Substitutions in a minibinder against UbiT

The binder covers a largely hydrophobic surface of UbiT, an accessory factor in ubiquinone biosynthesis. Most of this surface comes from helices near the target's N-terminus, with an adjoining patch from near the C-terminus, and charged side chains lie around its edges. All structures and binding effects described here come from computation, and none from measurement.

The target sequence is: MLLSSPRTLLPKLPLTLVKPVRHMPFGLQSLVLKRVLKAAFKSALDQGDMDFLKQRWLKIEISDADINWFFSCGPRNEILMQKDAQTDVCIRGSLRSFILLAAQKEDPDTLFFQRDLVIEGDTDLGLEIKNLMDSLDLDDLPPELLFAVRSAAEYVTVFS

The 65-residue starting binder is: NEEREEEDKVIDQLVEIFIKYGKDDPEFAISMAIIVAIIVRLYSPDFRRRFLRAFRRRLRRALRQ

Co-folded model of the target and the binder:
């Protein structure tokens, strides 16, 4: 019997739970993720707070999950996503870091200061993205999504 | 309409991936079930029912082989 039973396997559980994402073709990822981001950033999109992304491309790199997502904002204030794009700014980090960011379990300023998330490229654009994330209102999320994000954040806080 | 067509595309792809990779891999099946549970809340109220119907149909085919 293993001395390190389930307890040593638990820190890797979030990476295991995202495994199906890597089996989804880009088209499916795009349809679902755009709907998620539209819900999460609806107020920001409606108010023009994402206009700084128009004709610019953000790369989100979740290094330990081997996920690379490319986002922009379209002329009708819609989320754009491509399989690969010229990158104006990249935000890179672990899945844990992005979960903590998304759940607002850590202040974005703390995550960037401690280099748990790293901005590369256009630093002015990176600061605008940071400020956008800082202004996010989690109460705009569908309740089930908010519960899932907060549960993941509690899990990674306890078991990491 | 266009919303219904998007939902049908999402359903068909999710079901295919779920069966293809989950029938012999319980860890994948559990992870996929959790992901699907989140996704069904992003779409219309009858999305879940249509997903389950498609899933049952494809699962029955897969188990006969």
């Amino acid at each position: 019997m293993l001395l390190s039973s389930p307890r040593t396997l638990l820190p890797k559980l979030p990476l295991t739970l995202v495994k199906p994402v890597r089996h989804m073709p880009f088209g499916l990822q795009s349809l679902v993720l755009k709907r998620v981001l539209k819900a999460a950033f609806k107020s920001a999109l409606d108010q023009g707070d994402m206009d700084f992304l128009k004709q610019r491309w953000l790369k989100i790199e979740i290094s330990d999950a081997d996920i690379n997502w490319f986002f922009s904002c379209g002329p009708r204030n819609e989320i754009l996503m491509q399989k690969d794009a010229q990158t104006d700014v990249c935000i890179r980090g672990s899945l844990r870091s992005f979960i903590l960011l998304a759940a607002q379990k850590e202040d974005p300023d703390t995550l960037f200061f401690q280099r748990d998330l790293v901005i590369e490229g256009d630093t002015d654009l990176g600061l605008e993205i940071k400020n956008l994330m800082d202004s996010l209102d989690l109460d705009d999320l569908p309740p089930e999504l908010l519960f899932a994000v907060r549960s993941a954040a509690e899990y990674v806080t306890v078991f990491s | 309409n266009e919303e219904r067509e998007e939902e049908d595309k999402v359903i068909d792809q999710l079901v295919e991936i779920f069966i293809k990779y989950g029938k012999d891999d319980p860890e994948f099946a559990i992870s996929m079930a959790i992901i699907v549970a989140i996704i069904v809340r992003l779409y219309s109220p009858d999305f879940r029912r249509r997903f389950l119907r498609a899933f049952r149909r494809r699962l029955r085919r897969a188990l006969r082989q």

In the starting model, the binder's first helix runs past target residues H23, M24, L28 and L31, while its second covers T16, L17, P20, V32 and V36 and reaches across to E144 and A148. Target R35 sits at one end, where both helices approach it. Each mutant is made from the running best, initially this design, and compared with it.

If the binder is given E6->D, it is predicted to bind the target worse. Binder E6, in the first helix, lies against target L31 and forms a salt bridge with R35. Aspartate keeps the charge but is a methylene shorter, and it loses the bridge and only grazes L31. Binder L42 also stops packing against R35. Reach seems to matter here as well as charge, and E6 stays.

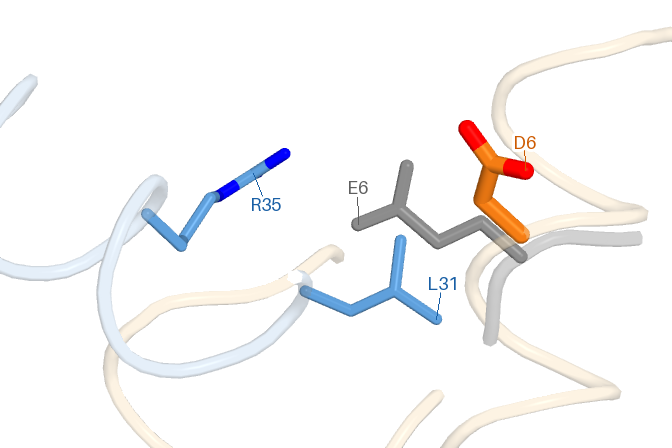
E6->D beside target L31 and R35, with the old side chain in gray, the new one in orange and target residues in blue. Dashes in these pictures mark polar contacts in a single prediction; the text follows the consensus of the predictions, so the two can differ.

In the Q13->M/R41->H mutant, the predicted hold on the target is about the same. Methionine rests on target L28 as glutamine did. In the second helix, histidine still touches target E144 but lacks the arginine's salt bridge. Binder L42 trades its packing on R35 for L145, and binder E3 loses its bridge to R35. Gains and losses may cancel, and neither substitution is kept.

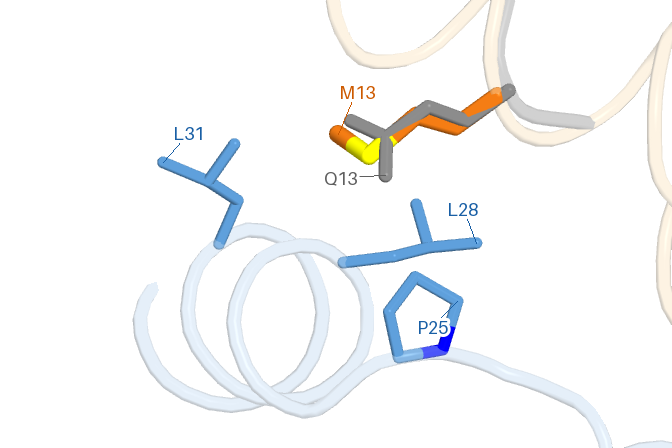
Q13->M with target P25, L28 and L31.

With I17->T, the modelled hold of the binder tightens, making this the running best. Threonine, midway along the first helix, contacts target H23 and M24 just as isoleucine did. The differences lie elsewhere: binder Q13 gains a hydrogen bond to the backbone of target L28, and L42 comes off R35. Perhaps the smaller, more polar side chain lets the helix settle more comfortably.

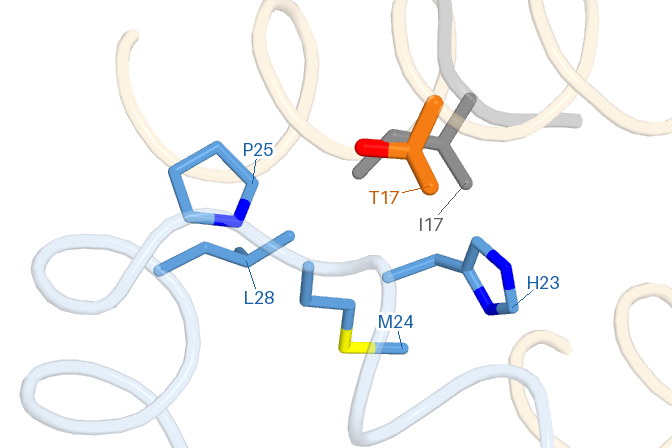
I17->T with target H23, M24, P25 and L28.

The I34->F/L42->E mutant is expected to bind much more weakly than the running best, and it cannot be placed reliably on the target. Both positions are in the second helix. Binder I34 only brushes target L17, whereas L42 packs against V36 and hydrogen-bonds to R35 through its backbone. A carboxylate in that greasy spot would be costly to desolvate, though the bulky phenylalanine could also be responsible. Both are dropped.

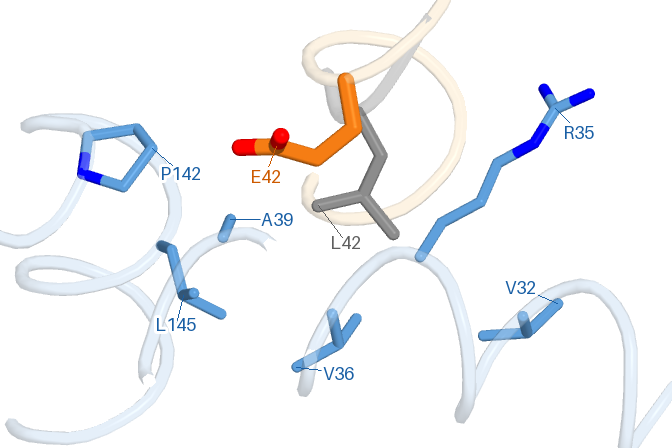
L42->E with target V32, R35, V36, A39, P142 and L145.

If the binder is given Q13->L/I38->L, it is expected to bind better, and both substitutions are carried forward. Binder L13 stays on target L28 but gives up the glutamine's hydrogen bond, and L38 meets A148 as isoleucine did. Binder V10 loses touch with L28. Leucine is a good helix former and a natural partner for these nonpolar residues, which may outweigh the losses, but the gain cannot be assigned to either position.

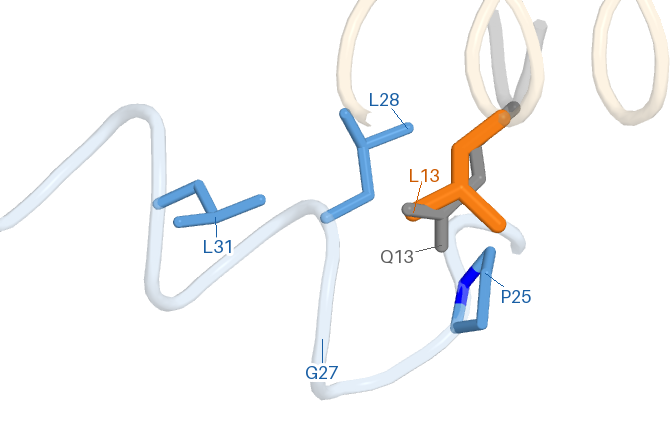
Q13->L with target P25, G27, L28 and L31.

In the I39->W/L42->V mutant, the computed hold is far weaker, with no dependable binding arrangement. In the running best, these second-helix residues cover target V32 and V36, respectively. Tryptophan may be too large for the first site, while valine shortens the reach to the second and is less at home in a helix. Staying hydrophobic is apparently not enough, and the pair is discarded.

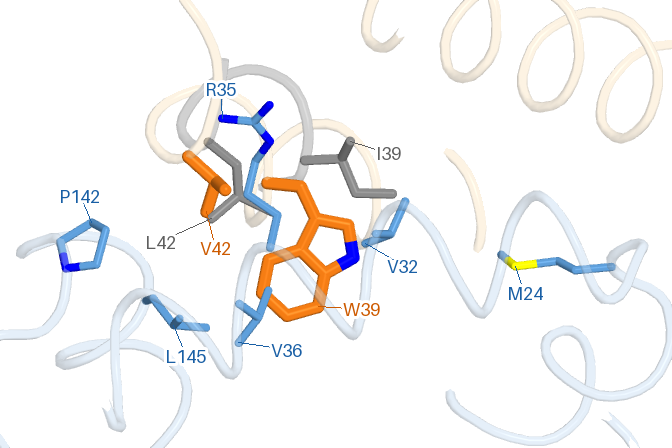
I39->W/L42->V with target M24, V32, R35, V36, P142 and L145.

With T17->I/R41->N, the predicted hold loosens greatly, so the running best stands. The restored isoleucine touches target H23 and M24, and asparagine still contacts E144. Binder V10 regains L28, but E6 loses its salt bridge to R35. Undoing the earlier gain at position 17 plausibly contributes, as may removing a positive charge beside E144.

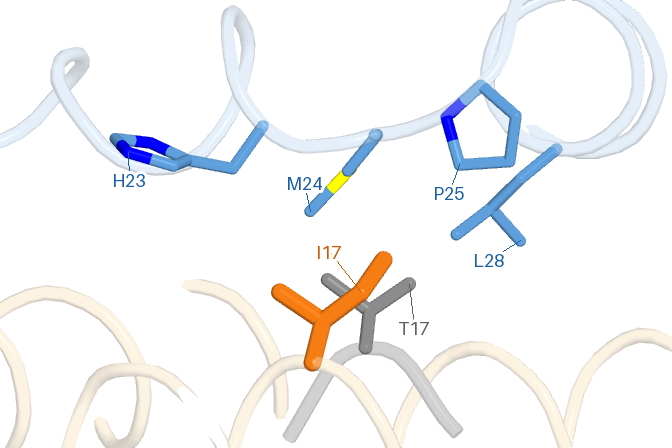
T17->I with target H23, M24, P25 and L28.

The L14->F/D25->S mutant is expected to bind far more weakly than the running best and yields no trustworthy complex. Binder L14 rests on target L28, where an aromatic ring might crowd the first helix. D25, in the loop that follows, bridged to target K19 at the start but now makes only glancing contact. Serine could still disturb that loop, so the cause is unresolved, and neither is kept.

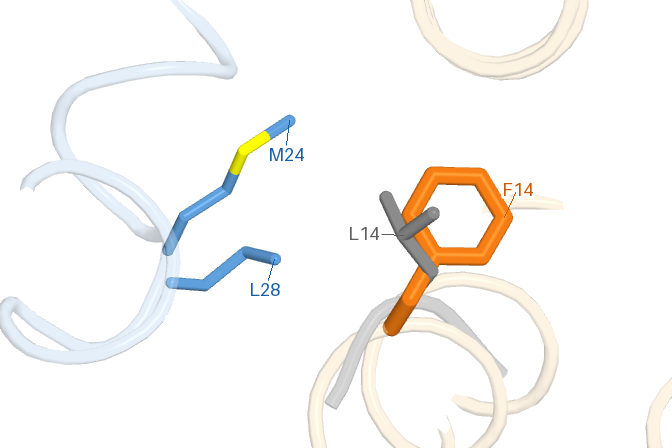
L14->F with target M24 and L28.

If the binder is given E3->D/Y43->F, it is predicted to bind worse, and the pair is set aside. Near the binder's N-terminus, E3 forms a salt bridge with target R35, while the shorter aspartate finds no lasting partner. Phenylalanine, in the loop after the second helix, lies against R35 as tyrosine did. Binder R41 picks up a contact with P142, which evidently does not compensate.

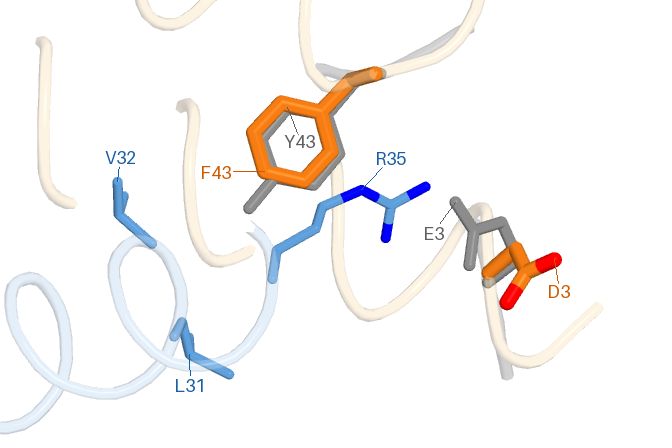
E3->D/Y43->F with target L31, V32 and R35.

In the Y43->F mutant, the modelled hold is also weaker, so the tyrosine stays. The ring still packs against target R35, and the contacts offer no explanation, although the hydroxyl may suit this polar edge. Since this substitution is unfavorable alone, the preceding loss need not have come from E3->D.

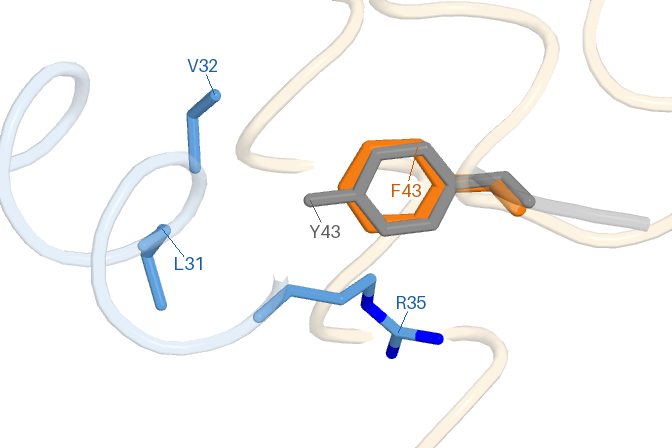
Y43->F with target L31, V32 and R35.

With R41->A, the computed hold loosens sharply, and the arginine is retained. Alanine scarcely reaches target E144, and the effects spread. Binder E6 loses its bridge to R35, M32 leaves M24 and I35 leaves P20, while binder T17, F28 and I34 gain contacts with P25, K19 and L17, respectively. This suggests that a substantial side chain against E144 helps position the whole binder. A salt bridge may be dispensable, since histidine was tolerated alongside Q13->M.

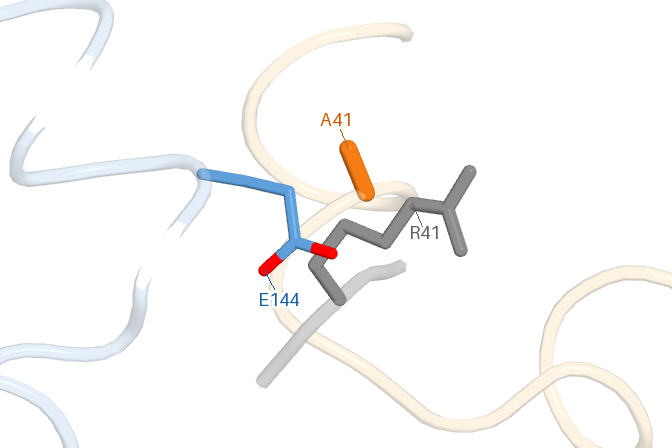
R41->A with target E144.

The E6->K/E27->H mutant is predicted to bind much more weakly than the running best, and its position on the target is uncertain. Lysine puts a positive charge where binder E6 paired with target R35, so repulsion is a reasonable guess. Binder E27, early in the second helix, rests on target T16, and histidine may do separate harm there. Both glutamates stay.

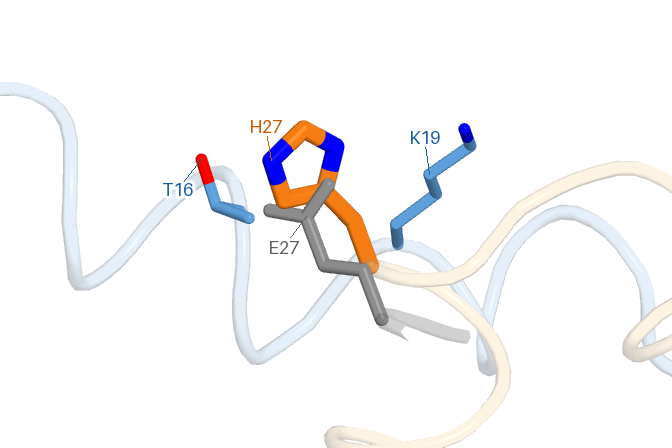
E27->H laid onto the earlier design's pose, with target T16 and K19.

If the binder is given I30->A/R48->K, it is predicted to bind better, and this becomes the running best. Neither position 30 in the second helix nor position 48 in the third makes sustained contact with the target, before or after. Binder L38, however, now reaches target L145. The benefit is probably indirect, perhaps through the way the binder's own helices fit together, and cannot be credited to either substitution alone.

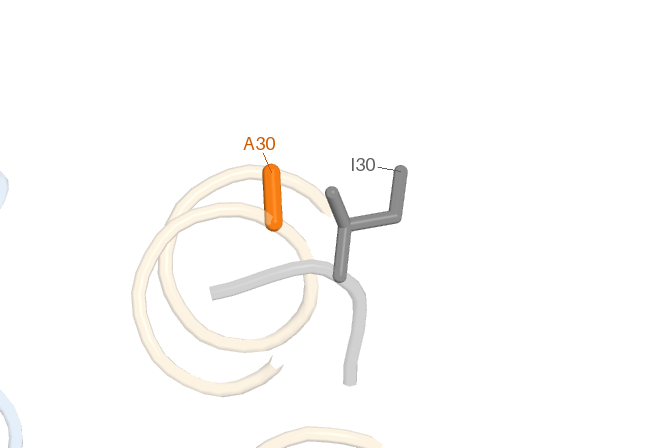
I30->A, with no target residue close enough to be drawn.

In the E6->I/L42->K mutant, the predicted hold is far weaker, and no convincing complex emerges. Isoleucine cannot replace the salt bridge from binder E6 to target R35. Lysine brings a charge to where binder L42 now packs against V36 and P142, close to the like charge of R35. Either could account for the loss, and neither is kept.

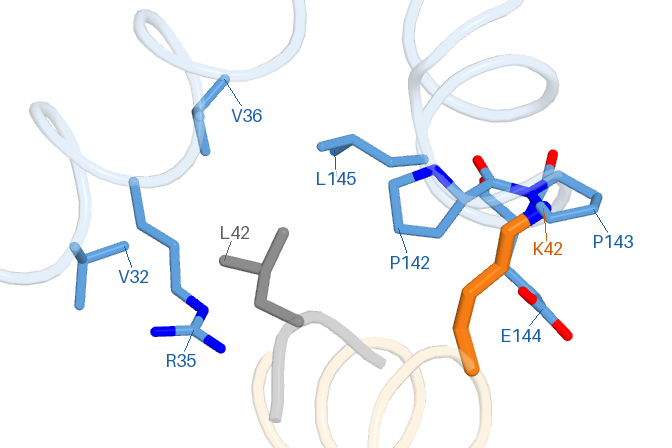
L42->K laid onto the earlier design's pose, with target V32, R35, V36, P142, P143, E144 and L145.

With M32->Q/I39->S, the modelled hold loosens drastically, leaving no well-defined binding mode. Binder M32 covers target P20 and M24, and I39 covers V32, both along the nonpolar face of the second helix. Polar replacements probably give up hydrophobic burial without finding hydrogen-bond partners in return. The running best is unchanged.

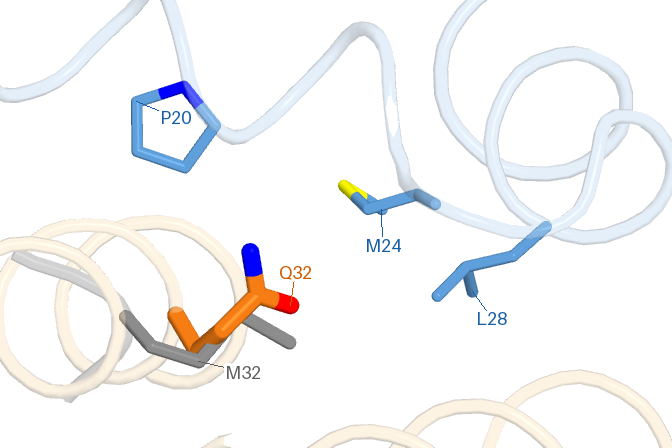
M32->Q with target P20, M24 and L28.

The E3->Y/V10->K mutant is expected to bind far more weakly than the running best, with no reliable placement on the target. Tyrosine removes the charge that binder E3 offers to target R35, and lysine introduces one where V10 sits against L31. Both seem poor chemical matches for the first helix's partners, and both are dropped.

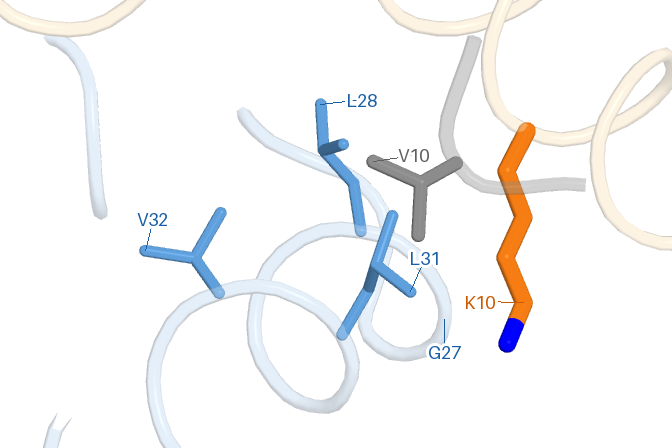
V10->K with target G27, L28, L31 and V32.

The best design overall carries Q13->L, I17->T, I30->A, I38->L and R48->K. It is predicted to bind far better than the starting design, and its interface is modelled with confidence.

Its sequence is: NEEREEEDKVIDLLVETFIKYGKDDPEFAASMAIIVALIVRLYSPDFKRRFLRAFRRRLRRALRQ

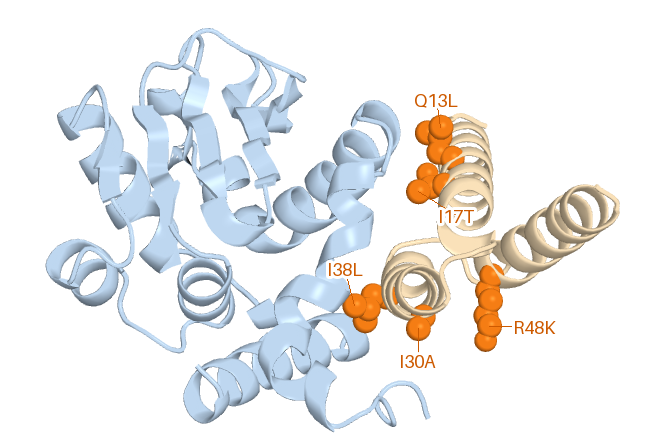
The final complex, with the target in pale blue, the binder in pale orange and side chains that differ from the start as orange spheres.

For this target, the predictions favor a nonpolar binder face with well-matched side-chain sizes. On the first helix, binder V10, L13 and L14 cover target L31 and L28, with threonine preferred to isoleucine at position 17, beside M24. On the second, binder F28, M32 and I35 gather around P20, S31 hydrogen-bonds to the backbone of T16, I39 and L42 cover V32 and V36, and L38 meets L145 and A148. At the edges, the models favor glutamates at binder positions 3 and 6 and tyrosine at 43 around target R35, and arginine at 41 against E144. They argue against shortening E6, removing the hydroxyl of Y43 or cutting R41 back to alanine. Charged or polar residues at binder positions 10, 32, 39 and 42, and large aromatics at 14, 34 and 39, also look best avoided, though that evidence comes only from paired substitutions.